User: Which surface of peptide deformylase from Alphaproteobacteria does this nanobody cover?

Target: MRGGRKGCGAGTPPAGVFWEQRRGRRIAICGRLDYVKGMTKRTILIHPDPRLKAIAAAVEDSGDDLRALAEDMLETMYHAPGIGLAAPQIGIGQRLIVMDCVKEEGEAPRPLAMLNPRVIAASDETSVYEEGCLSIPDQYADVTRPAEVEVAWMDVDGSAKSEVFTGLWATCVQHEIDHLDGKLFIDYLKPLKRQMITRKMQKLKRELARP

Starting nanobody: QVQLQESGGGLVQAGGSLTLSCAVSGLTNRINFMGWFRQAPGKEREFVAAINTFRDYTYYTDSVKGRFTISRDNAKNTVFLQMNSLKPEDTAVYYCAAKLFYYFGSPYSPKNYDYWGQGTQVTVSS

Predicted complex (target, then binder):
Amino acid sequence: MRGGRKGCGAGTPPAGVFWEQRRGRRIAICGRLDYVKGMTKRTILIHPDPRLKAIAAAVEDSGDDLRALAEDMLETMYHAPGIGLAAPQIGIGQRLIVMDCVKEEGEAPRPLAMLNPRVIAASDETSVYEEGCLSIPDQYADVTRPAEVEVAWMDVDGSAKSEVFTGLWATCVQHEIDHLDGKLFIDYLKPLKRQMITRKMQKLKRELARP
Amino acid sequence: QVQLQESGGGLVQAGGSLTLSCAVSGLTNRINFMGWFRQAPGKEREFVAAINTFRDYTYYTDSVKGRFTISRDNAKNTVFLQMNSLKPEDTAVYYCAAKLFYYFGSPYSPKNYDYWGQGTQVTVSS
């Protein structure tokens, strides 16, 4: 049997791998050596980093390069592990985000890749989530956002898409779009709390840089 | 499926110590946080401590900092809560919990945890 060398890549839905890892069910059929928690295909930048605060450039064309980037981002997201990732977080200043917020036991994963996503409608009703970020490890804070948003984007195949998001998906898509505008979830916090989190991240970065 | 079983509760004098254990079984590599919560009679379940499973970063509620230590043993799939300098106010049913998502839904809120043990009673006599 020659299984296990060709991966359960994020760009294909080999349903068993991602469902089971995200929902606390049985471990992936493709073997655990292909997925090591905390190992990522792309390096995720840690706050503070000026690239996290830059405005990402609009994407004019879809294509094989962007599809490959979206696949790398999905794989990076899943192995981090996370449910959302924006291209600036891996040092790429383009308006591309990926997400998969499927939480329900037994549901198939739903990876999304969005070029040039933008909120085109938002509810007056708000919700509060305790947010964290792969670029701000181990830090969490309450953020209030519209409870429901309609988002328009270009798919990696060039087709125009829109969808109304609610619940965790609504919070996640807004969080990832903020990254494209150089905005982090800590920017919603009072200055003292944001400053405290930043000092913790600077300490972490010094520890990670030690020879 | 994840299953959690607490042990180590009991009766102890104020100022004393206890170690709680939580045995974890099932699909354990999908867990990103392990937490301890407690519920006193007539009160809501409250956060005590949590640990993430890949960096061992720890979180504590203010009232237990310096007295309680959360830790885990990867080889045995076991999470511990070492409780020192116990006070009558620490009397509660203590629950072990597991959280699958790392970065949305903080480790402080019980609603963000996906699996729960049945609880173990800790009673601190005055």
């Amino acid at each position: 049997m020659r299984g296990g060398r060709k991966g359960c890549g994020a760009g294909t839905p080999p349903a068993g791998v991602f469902w089971e890892q995200r929902r606390g069910r049985r471990i992936a059929i493709c073997g655990r050596l292909d997925y090591v928690k905390g190992m990522t295909k792309r390096t995720i930048l840690i706050h503070p980093d000026p690239r996290l605060k830059a405005i990402a450039a609009a994407v004019e064309d879809s294509g094989d390069d962007l599809r490959a980037l979206a696949e790398d981002m999905l794989e990076t997201m899943y192995h981090a592990p996370g449910i959302g990732l924006a291209a600036p977080q891996i040092g790429i200043g383009q308006r591309l985000i990926v997400m998969d917020c499927v939480k329900e036991e037994g549901e198939a994963p739903r990876p999304l890749a969005m070029l040039n996503p933008r909120v085109i409608a938002a509810s007056d009703e708000t919700s509060v989530y305790e947010e964290g970020c792969l670029s701000i490890p181990d830090q969490y804070a309450d953020v209030t956002r519209p409870a429901e948003v309609e988002v328009a984007w270009m798919d990696v195949d060039g087709s125009a898409k829109s969808e109304v998001f609610t619940g965790l998906w609504a919070t996640c898509v807004q969080h990832e779009i903020d990254h494209l505008d150089g905005k982090l979830f800590i920017d919603y916090l009072k200055p003292l709390k944001r400053q405290m989190i930043t000092r913790k991240m600077q300490k972490l970065k010094r520890e990670l840089a030690r020879p | 499926q994840v299953q959690l079983q607490e042990s180590g509760g009991g009766l102890v004098q104020a100022g004393g110590s206890l170690t709680l254990s939580c045995a974890v079984s099932g699909l354990t590599n999908r867990i990103n946080f392990m937490g301890w919560f407690r519920q006193a009679p007539g009160k809501e379940r409250e956060f005590v401590a949590a640990i993430n499973t890949f960096r061992d970063y720890t979180y504590y509620t203010d009232s237990v900092k310096g007295r309680f230590t959360i830790s885990r043993d990867n080889a045995k799939n076991t999470v511990f809560l070492q409780m020192n300098s116990l006070k009558p106010e620490d009397t509660a049913v203590y629950y072990c919990a597991a959280k699958l998502f790392y970065y949305f839904g903080s480790p402080y809120s019980p609603k963000n945890y996906d699996y729960w043990g049945q609880g173990t009673q800790v009673t601190v006599s005055s």

Model: The surface in question is a patch of loops bordered by strands and helices, although the starting nanobody cannot be placed on it reliably. All structures here are computed, so every effect on binding is a prediction rather than a measurement. Numbering runs sequentially along each chain and follows no antibody scheme.

User: What happens to affinity when the binder's CDR3 takes the mutation aspartate 114 to glycine?

Model: Predicted affinity falls. Glycine removes a negative charge and frees the backbone, but neither version has a dependable pose to explain the drop. The start remains the baseline.

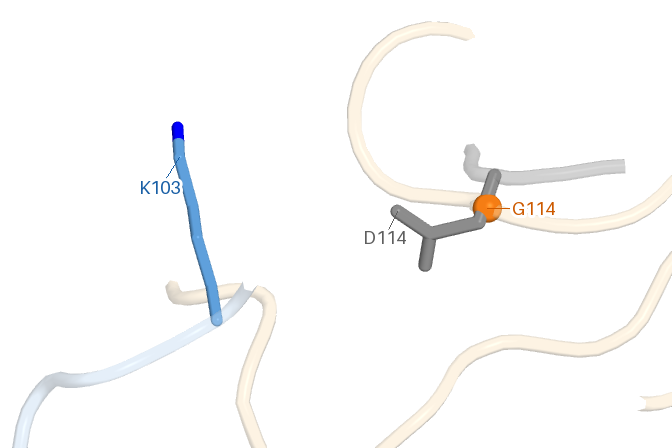
Aspartate 114 to glycine, with the old side chain gray, the new residue orange and target Lys103 blue. Throughout, dashed lines are the polar contacts of just the one model drawn; some don't hold up in repeat predictions, and the text doesn't count them.

User: How does arginine 55 to alanine in CDR2, with tyrosine 108 to phenylalanine in CDR3, look for binding?

Model: Poor; modelled binding deteriorates, and neither is kept. A positive charge and a hydroxyl go, with no trustworthy contacts to show which matters.

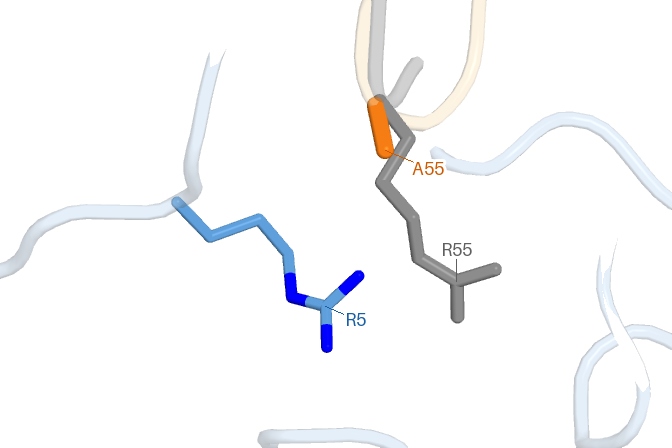
Arginine 55 to alanine with target Arg5, the old binder overlaid on the new pose.

User: Imagine the baseline with arginine 30 to tyrosine and phenylalanine 33 to leucine, both in CDR1. How does affinity compare?

Model: It is predicted to be lower, so the baseline stays. The loop gains one aromatic ring and loses another, but its placement is too uncertain to suggest a cause.

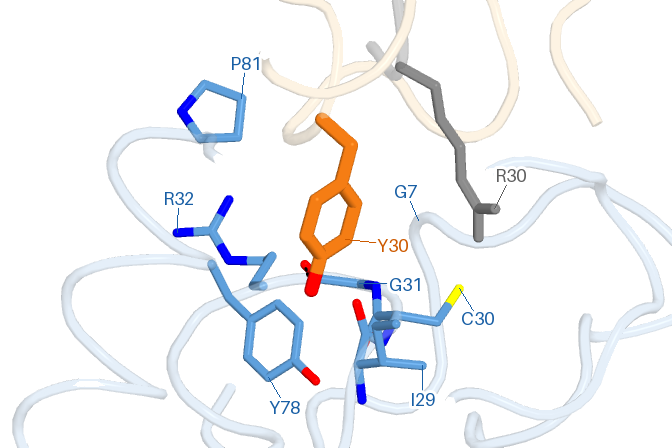
Arginine 30 to tyrosine, with target residues including Arg32, Tyr78 and Pro81.

User: Does arginine 55 to phenylalanine alone help or hurt?

Model: It hurts predicted binding and is dropped. Both rounds replacing this arginine fare worse, which may reflect a preference for a polar side chain, though no reliable contacts confirm it.

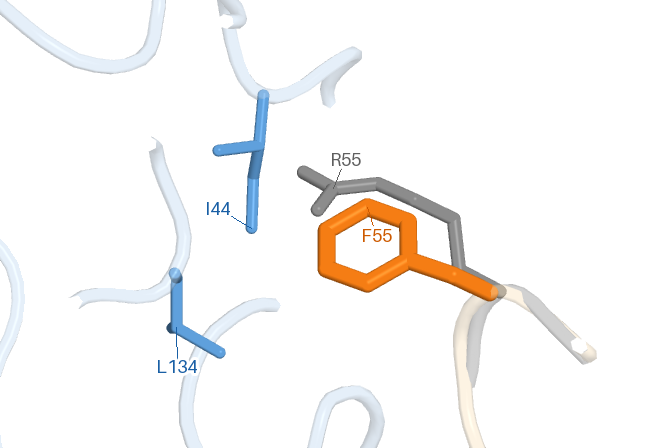
Arginine 55 to phenylalanine with target Ile44 and Leu134, the old binder overlaid on the new pose.

User: What happens with leucine 27 to arginine in CDR1 and tyrosine 102 to serine in CDR3?

Model: Computed affinity holds about steady, and the baseline is unchanged. With the pose unresolved, the added charge and lost ring could be harmless or could offset each other.

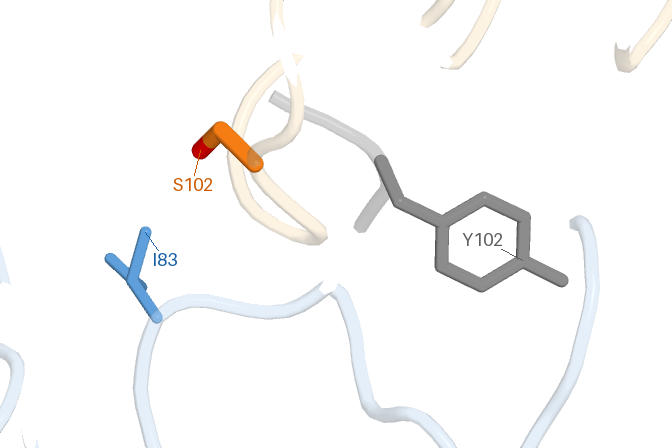
Tyrosine 102 to serine with target Ile83, the old binder overlaid on the new pose.

User: How does asparagine 52 to alanine in CDR2 look alongside tyrosine 102 to tryptophan?

Model: Poor; binding is expected to weaken, so both are discarded. An amide disappears and a ring grows, but neither design settles clearly enough to explain the result.

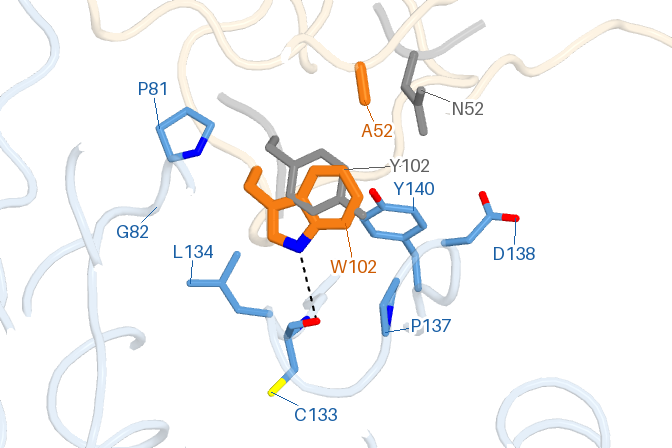
Tyrosine 102 to tryptophan and asparagine 52 to alanine, with target Pro81, Leu134, Asp138 and Tyr140.

User: Suppose the only mutation is leucine 100 to tyrosine, in CDR3. How does affinity compare?

Model: Predicted affinity is higher, and this becomes the baseline. The previously unplaced binder now has a credible pose, with its Tyr100 against target Lys103. The ring plausibly offers lysine's long side chain a broader surface than leucine does.

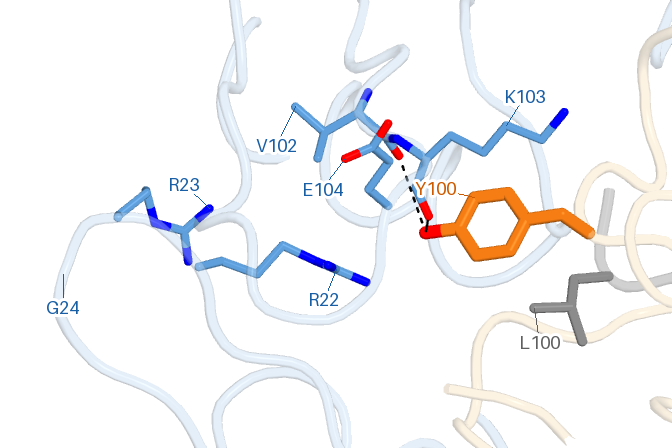
Leucine 100 to tyrosine, with target Arg23, Val102, Lys103 and Glu104.

User: Do phenylalanine 101 to tryptophan and asparagine 112 to leucine, both in CDR3, help or hurt?

Model: They hurt badly in the prediction and are dropped. In the baseline, binder Phe101 nestles against target Ile83, Lys103 and Leu168, while binder Asn112 hydrogen-bonds to target Glu130. The variant loses its reliable pose. Tryptophan may be too bulky, and leucine's side chain cannot make that bond, so either could be responsible.

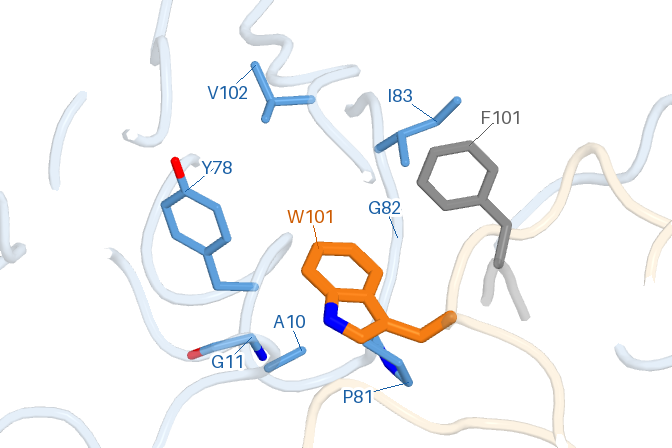
Phenylalanine 101 to tryptophan, with target Tyr78, Pro81 and Ile83.

User: What happens with tyrosine 100 to arginine and serine 109 to arginine in CDR3?

Model: Modelled affinity rises, and both enter the baseline. Binder Ser109 only grazes target Glu130, whereas Arg109 forms salt bridges with target Glu130 and Asp142, an apparent charge match with these strand residues. Binder Arg100 replaces ring packing with a hydrogen bond to the backbone of target Lys103.

The pose shifts too: binder Asn29 bonds to target Glu105 and binder Arg30 meets target Pro81, while binder Asp114 loses its salt bridge to target Lys103. Neither mutation can take sole credit.

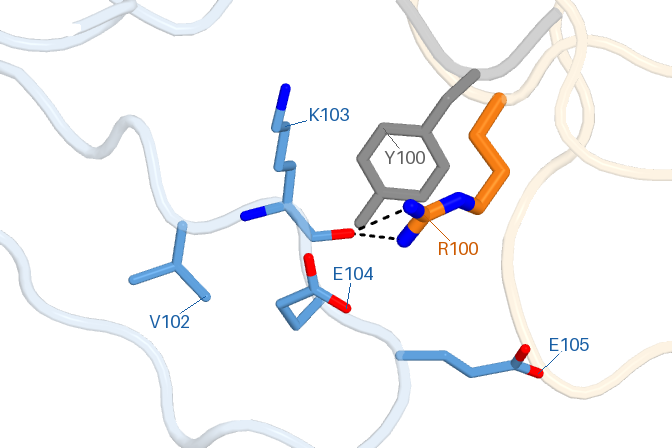
Tyrosine 100 to arginine, with target Val102, Lys103, Glu104 and Glu105.

User: How do tyrosine 103 to phenylalanine and tyrosine 115 to phenylalanine look, in the same loop?

Model: Very poor; predicted binding deteriorates sharply, so the baseline stands. Binder Tyr103 lies among target Gly82, Ile83, Cys133 and Leu134 and hydrogen-bonds to target His175 and Glu176. Binder Tyr115 bonds to target Glu105. Without the two hydroxyls the pose becomes uncertain, suggesting that at least one helps anchor it.

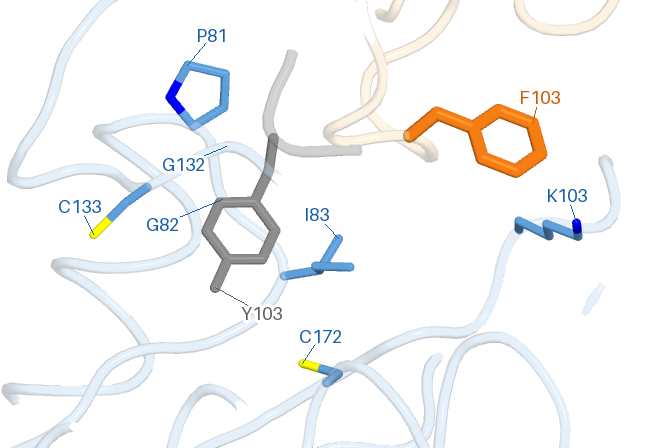
Tyrosine 103 to phenylalanine with target Ile83, Gly132 and Cys133, the variant overlaid on the earlier pose.

User: Imagine tyrosine 102 to serine together with tyrosine 103 to asparagine. How does that compare?

Model: Computed affinity is higher, making this the baseline. Binder Ser102 merely brushes target Ile83, giving up tyrosine's contacts with target Pro81, Leu134, Asp138 and Tyr140. Binder Asn103 loses the bonds to target His175 and Glu176 but hydrogen-bonds to the backbone of target Ile83 and Gly132.

As the binder repositions, its Phe101 meets target Pro81 and its Phe104 meets target Gly132 and Cys172, while its Asn29, Arg30 and Asn52 lose contacts. The smaller side chains may let the neighbouring rings seat better.

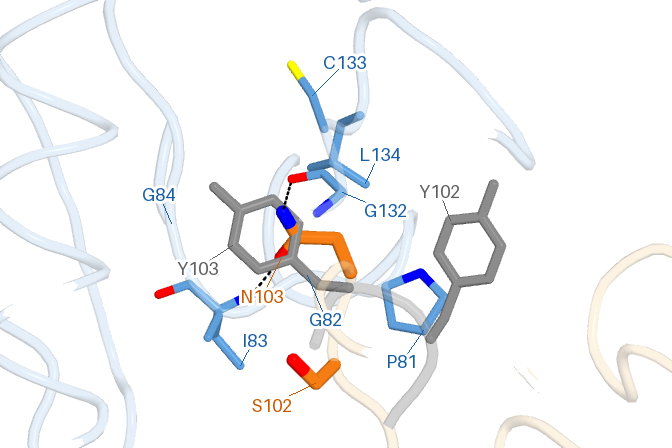
Tyrosine 103 to asparagine and tyrosine 102 to serine, with target Gly82, Ile83, Gly132 and Leu134.

User: Do aspartate 114 to glycine and tyrosine 115 to arginine help or hurt?

Model: They hurt modelled binding, and neither stays. In this baseline, binder Asp114 again pairs with target Lys103, and glycine forfeits that salt bridge. Binder Arg115 turns a hydrogen bond with target Glu105 into a salt bridge as the pose moves. Since the glycine also fares worse alone, it is the likelier cause.

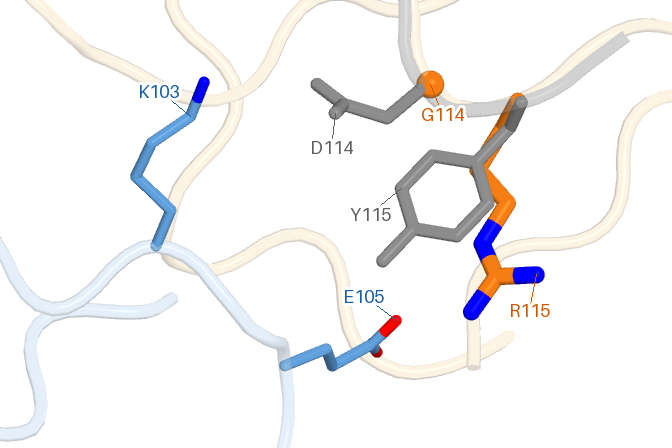
Tyrosine 115 to arginine and aspartate 114 to glycine, with target Lys103 and Glu105.

User: What happens with serine 102 to arginine and glycine 105 to isoleucine in CDR3?

Model: Predicted affinity falls steeply, so the baseline holds. Binder Arg102 reaches target Ala80, Pro81 and Tyr140, but binder Ile105 rests against target Lys103 and lacks glycine's backbone bond to target Glu130. In the altered pose, binder Phe54, Tyr59 and Asn103 also lose contacts. A branched side chain may prevent close approach to the target strand, though this round cannot separate the mutations.

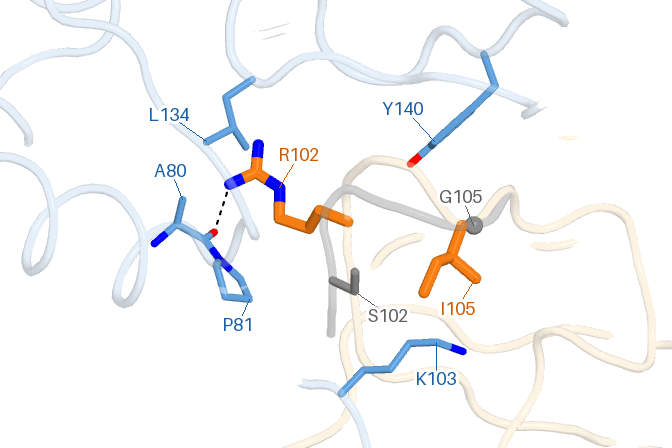
Serine 102 to arginine and glycine 105 to isoleucine with target Ala80, Pro81 and Lys103, the old binder overlaid on the new pose.

User: How does tyrosine 59 to asparagine in CDR2 look, paired with asparagine 112 to histidine?

Model: Very poor; expected binding is much weaker, and both are dropped. Binder Asn59 seems too short to keep tyrosine's hydrogen bond to target Asp138, and binder His112 only skims target Glu130, where asparagine makes a bond. The binder shifts and gains contacts around target Pro81 and Ile83, but its Arg55 loses a salt bridge to target Asp138.

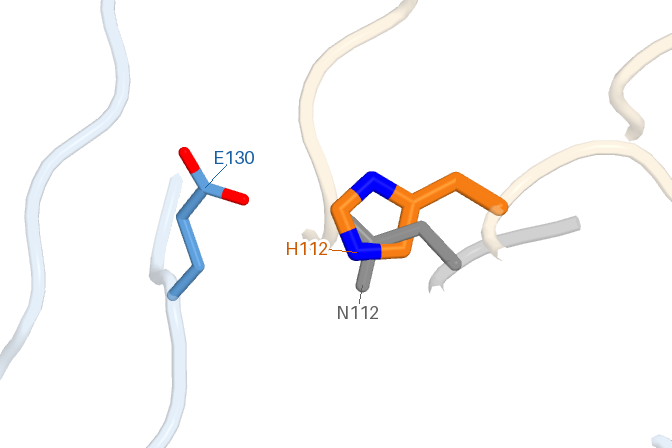
Asparagine 112 to histidine, with target Glu130.

User: Picture the baseline with phenylalanine 33 to tyrosine and asparagine 103 to tryptophan. How does affinity compare?

Model: It is predicted to be far lower, so neither is kept. Binder Phe33 has only glancing contact with target Tyr140, whereas binder Asn103 fits against target Gly82 and Leu134. Tryptophan may crowd that space and sacrifice the bonds to the target backbone, but the variant has no dependable pose to confirm this.

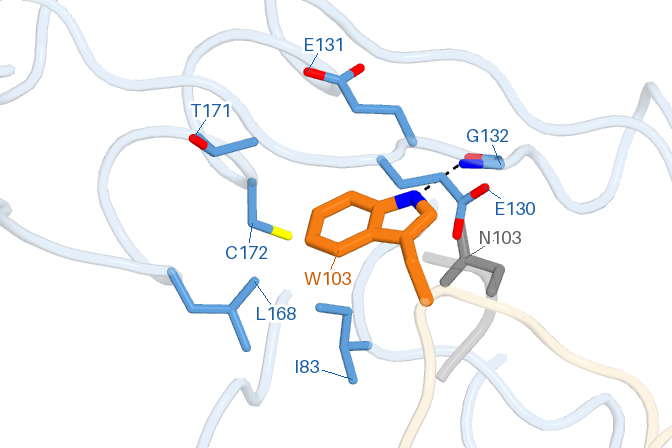
Asparagine 103 to tryptophan, with target Ile83, Gly132, Leu168 and Cys172.

User: Do tyrosine 57 to lysine in CDR2 and arginine 100 to tyrosine help or hurt?

Model: They help predicted binding and join the baseline. Binder Lys57 replaces simple packing against target Asp138 with a salt bridge. Binder Tyr100 keeps arginine's contacts with target Lys103 and adds a hydrogen bond to the backbone of target Glu105. Elsewhere, binder Phe101 gains target Tyr78, while binder Tyr115 loses its bond to target Glu105. Either mutation could drive the gain.

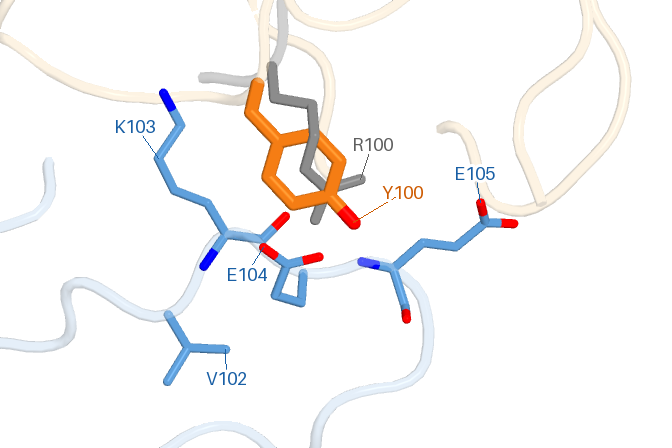
Arginine 100 to tyrosine, with target Val102, Lys103, Glu104 and Glu105.

User: Which design is best overall?

Model: The current baseline, predicted to bind far better than the start. It carries tyrosine 57 to lysine, leucine 100 to tyrosine, tyrosine 102 to serine, tyrosine 103 to asparagine and serine 109 to arginine.

Final nanobody: QVQLQESGGGLVQAGGSLTLSCAVSGLTNRINFMGWFRQAPGKEREFVAAINTFRDKTYYTDSVKGRFTISRDNAKNTVFLQMNSLKPEDTAVYYCAAKYFSNFGSPYRPKNYDYWGQGTQVTVSS

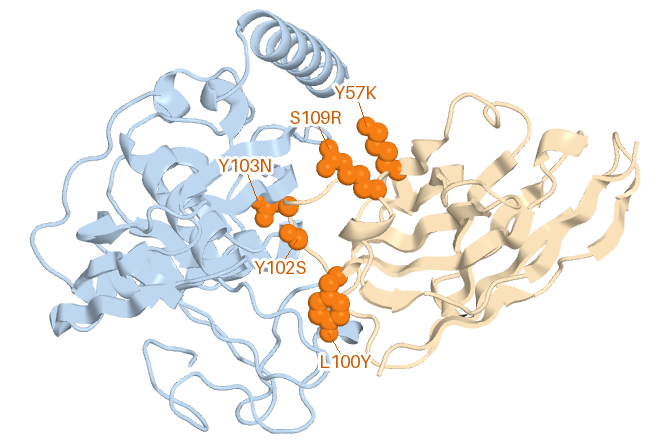
The final complex, with the target pale blue, the binder pale orange and side chains that differ from the start as orange spheres.

User: What does this target want from a binder?

Model: The predictions favor an interface carried by CDR3, with aromatic rings flanking small polar residues. Binder Phe101 covers target Tyr78, Pro81 and Ile83, and binder Phe104 lies against the target helix bearing Leu168, Cys172 and His175. Between them sit binder Ser102 and Asn103, the latter bonding to the target backbone.

Around that core, they favor complementary charges and hydrogen bonds. Binder Arg109 pairs with target Glu130 and Asp142, binder Asn112 with target Glu130, and binder Lys57 and Tyr59 with target Asp138. Binder Tyr100 and Asp114 hold target Lys103.

They disfavor removing binder Asp114 or Arg55. More tentatively, because these mutations come in pairs, they argue against tryptophan at binder positions 101 to 103, bulk at 105, and side chains that give up the hydrogen bonds at 59, 103 or 112.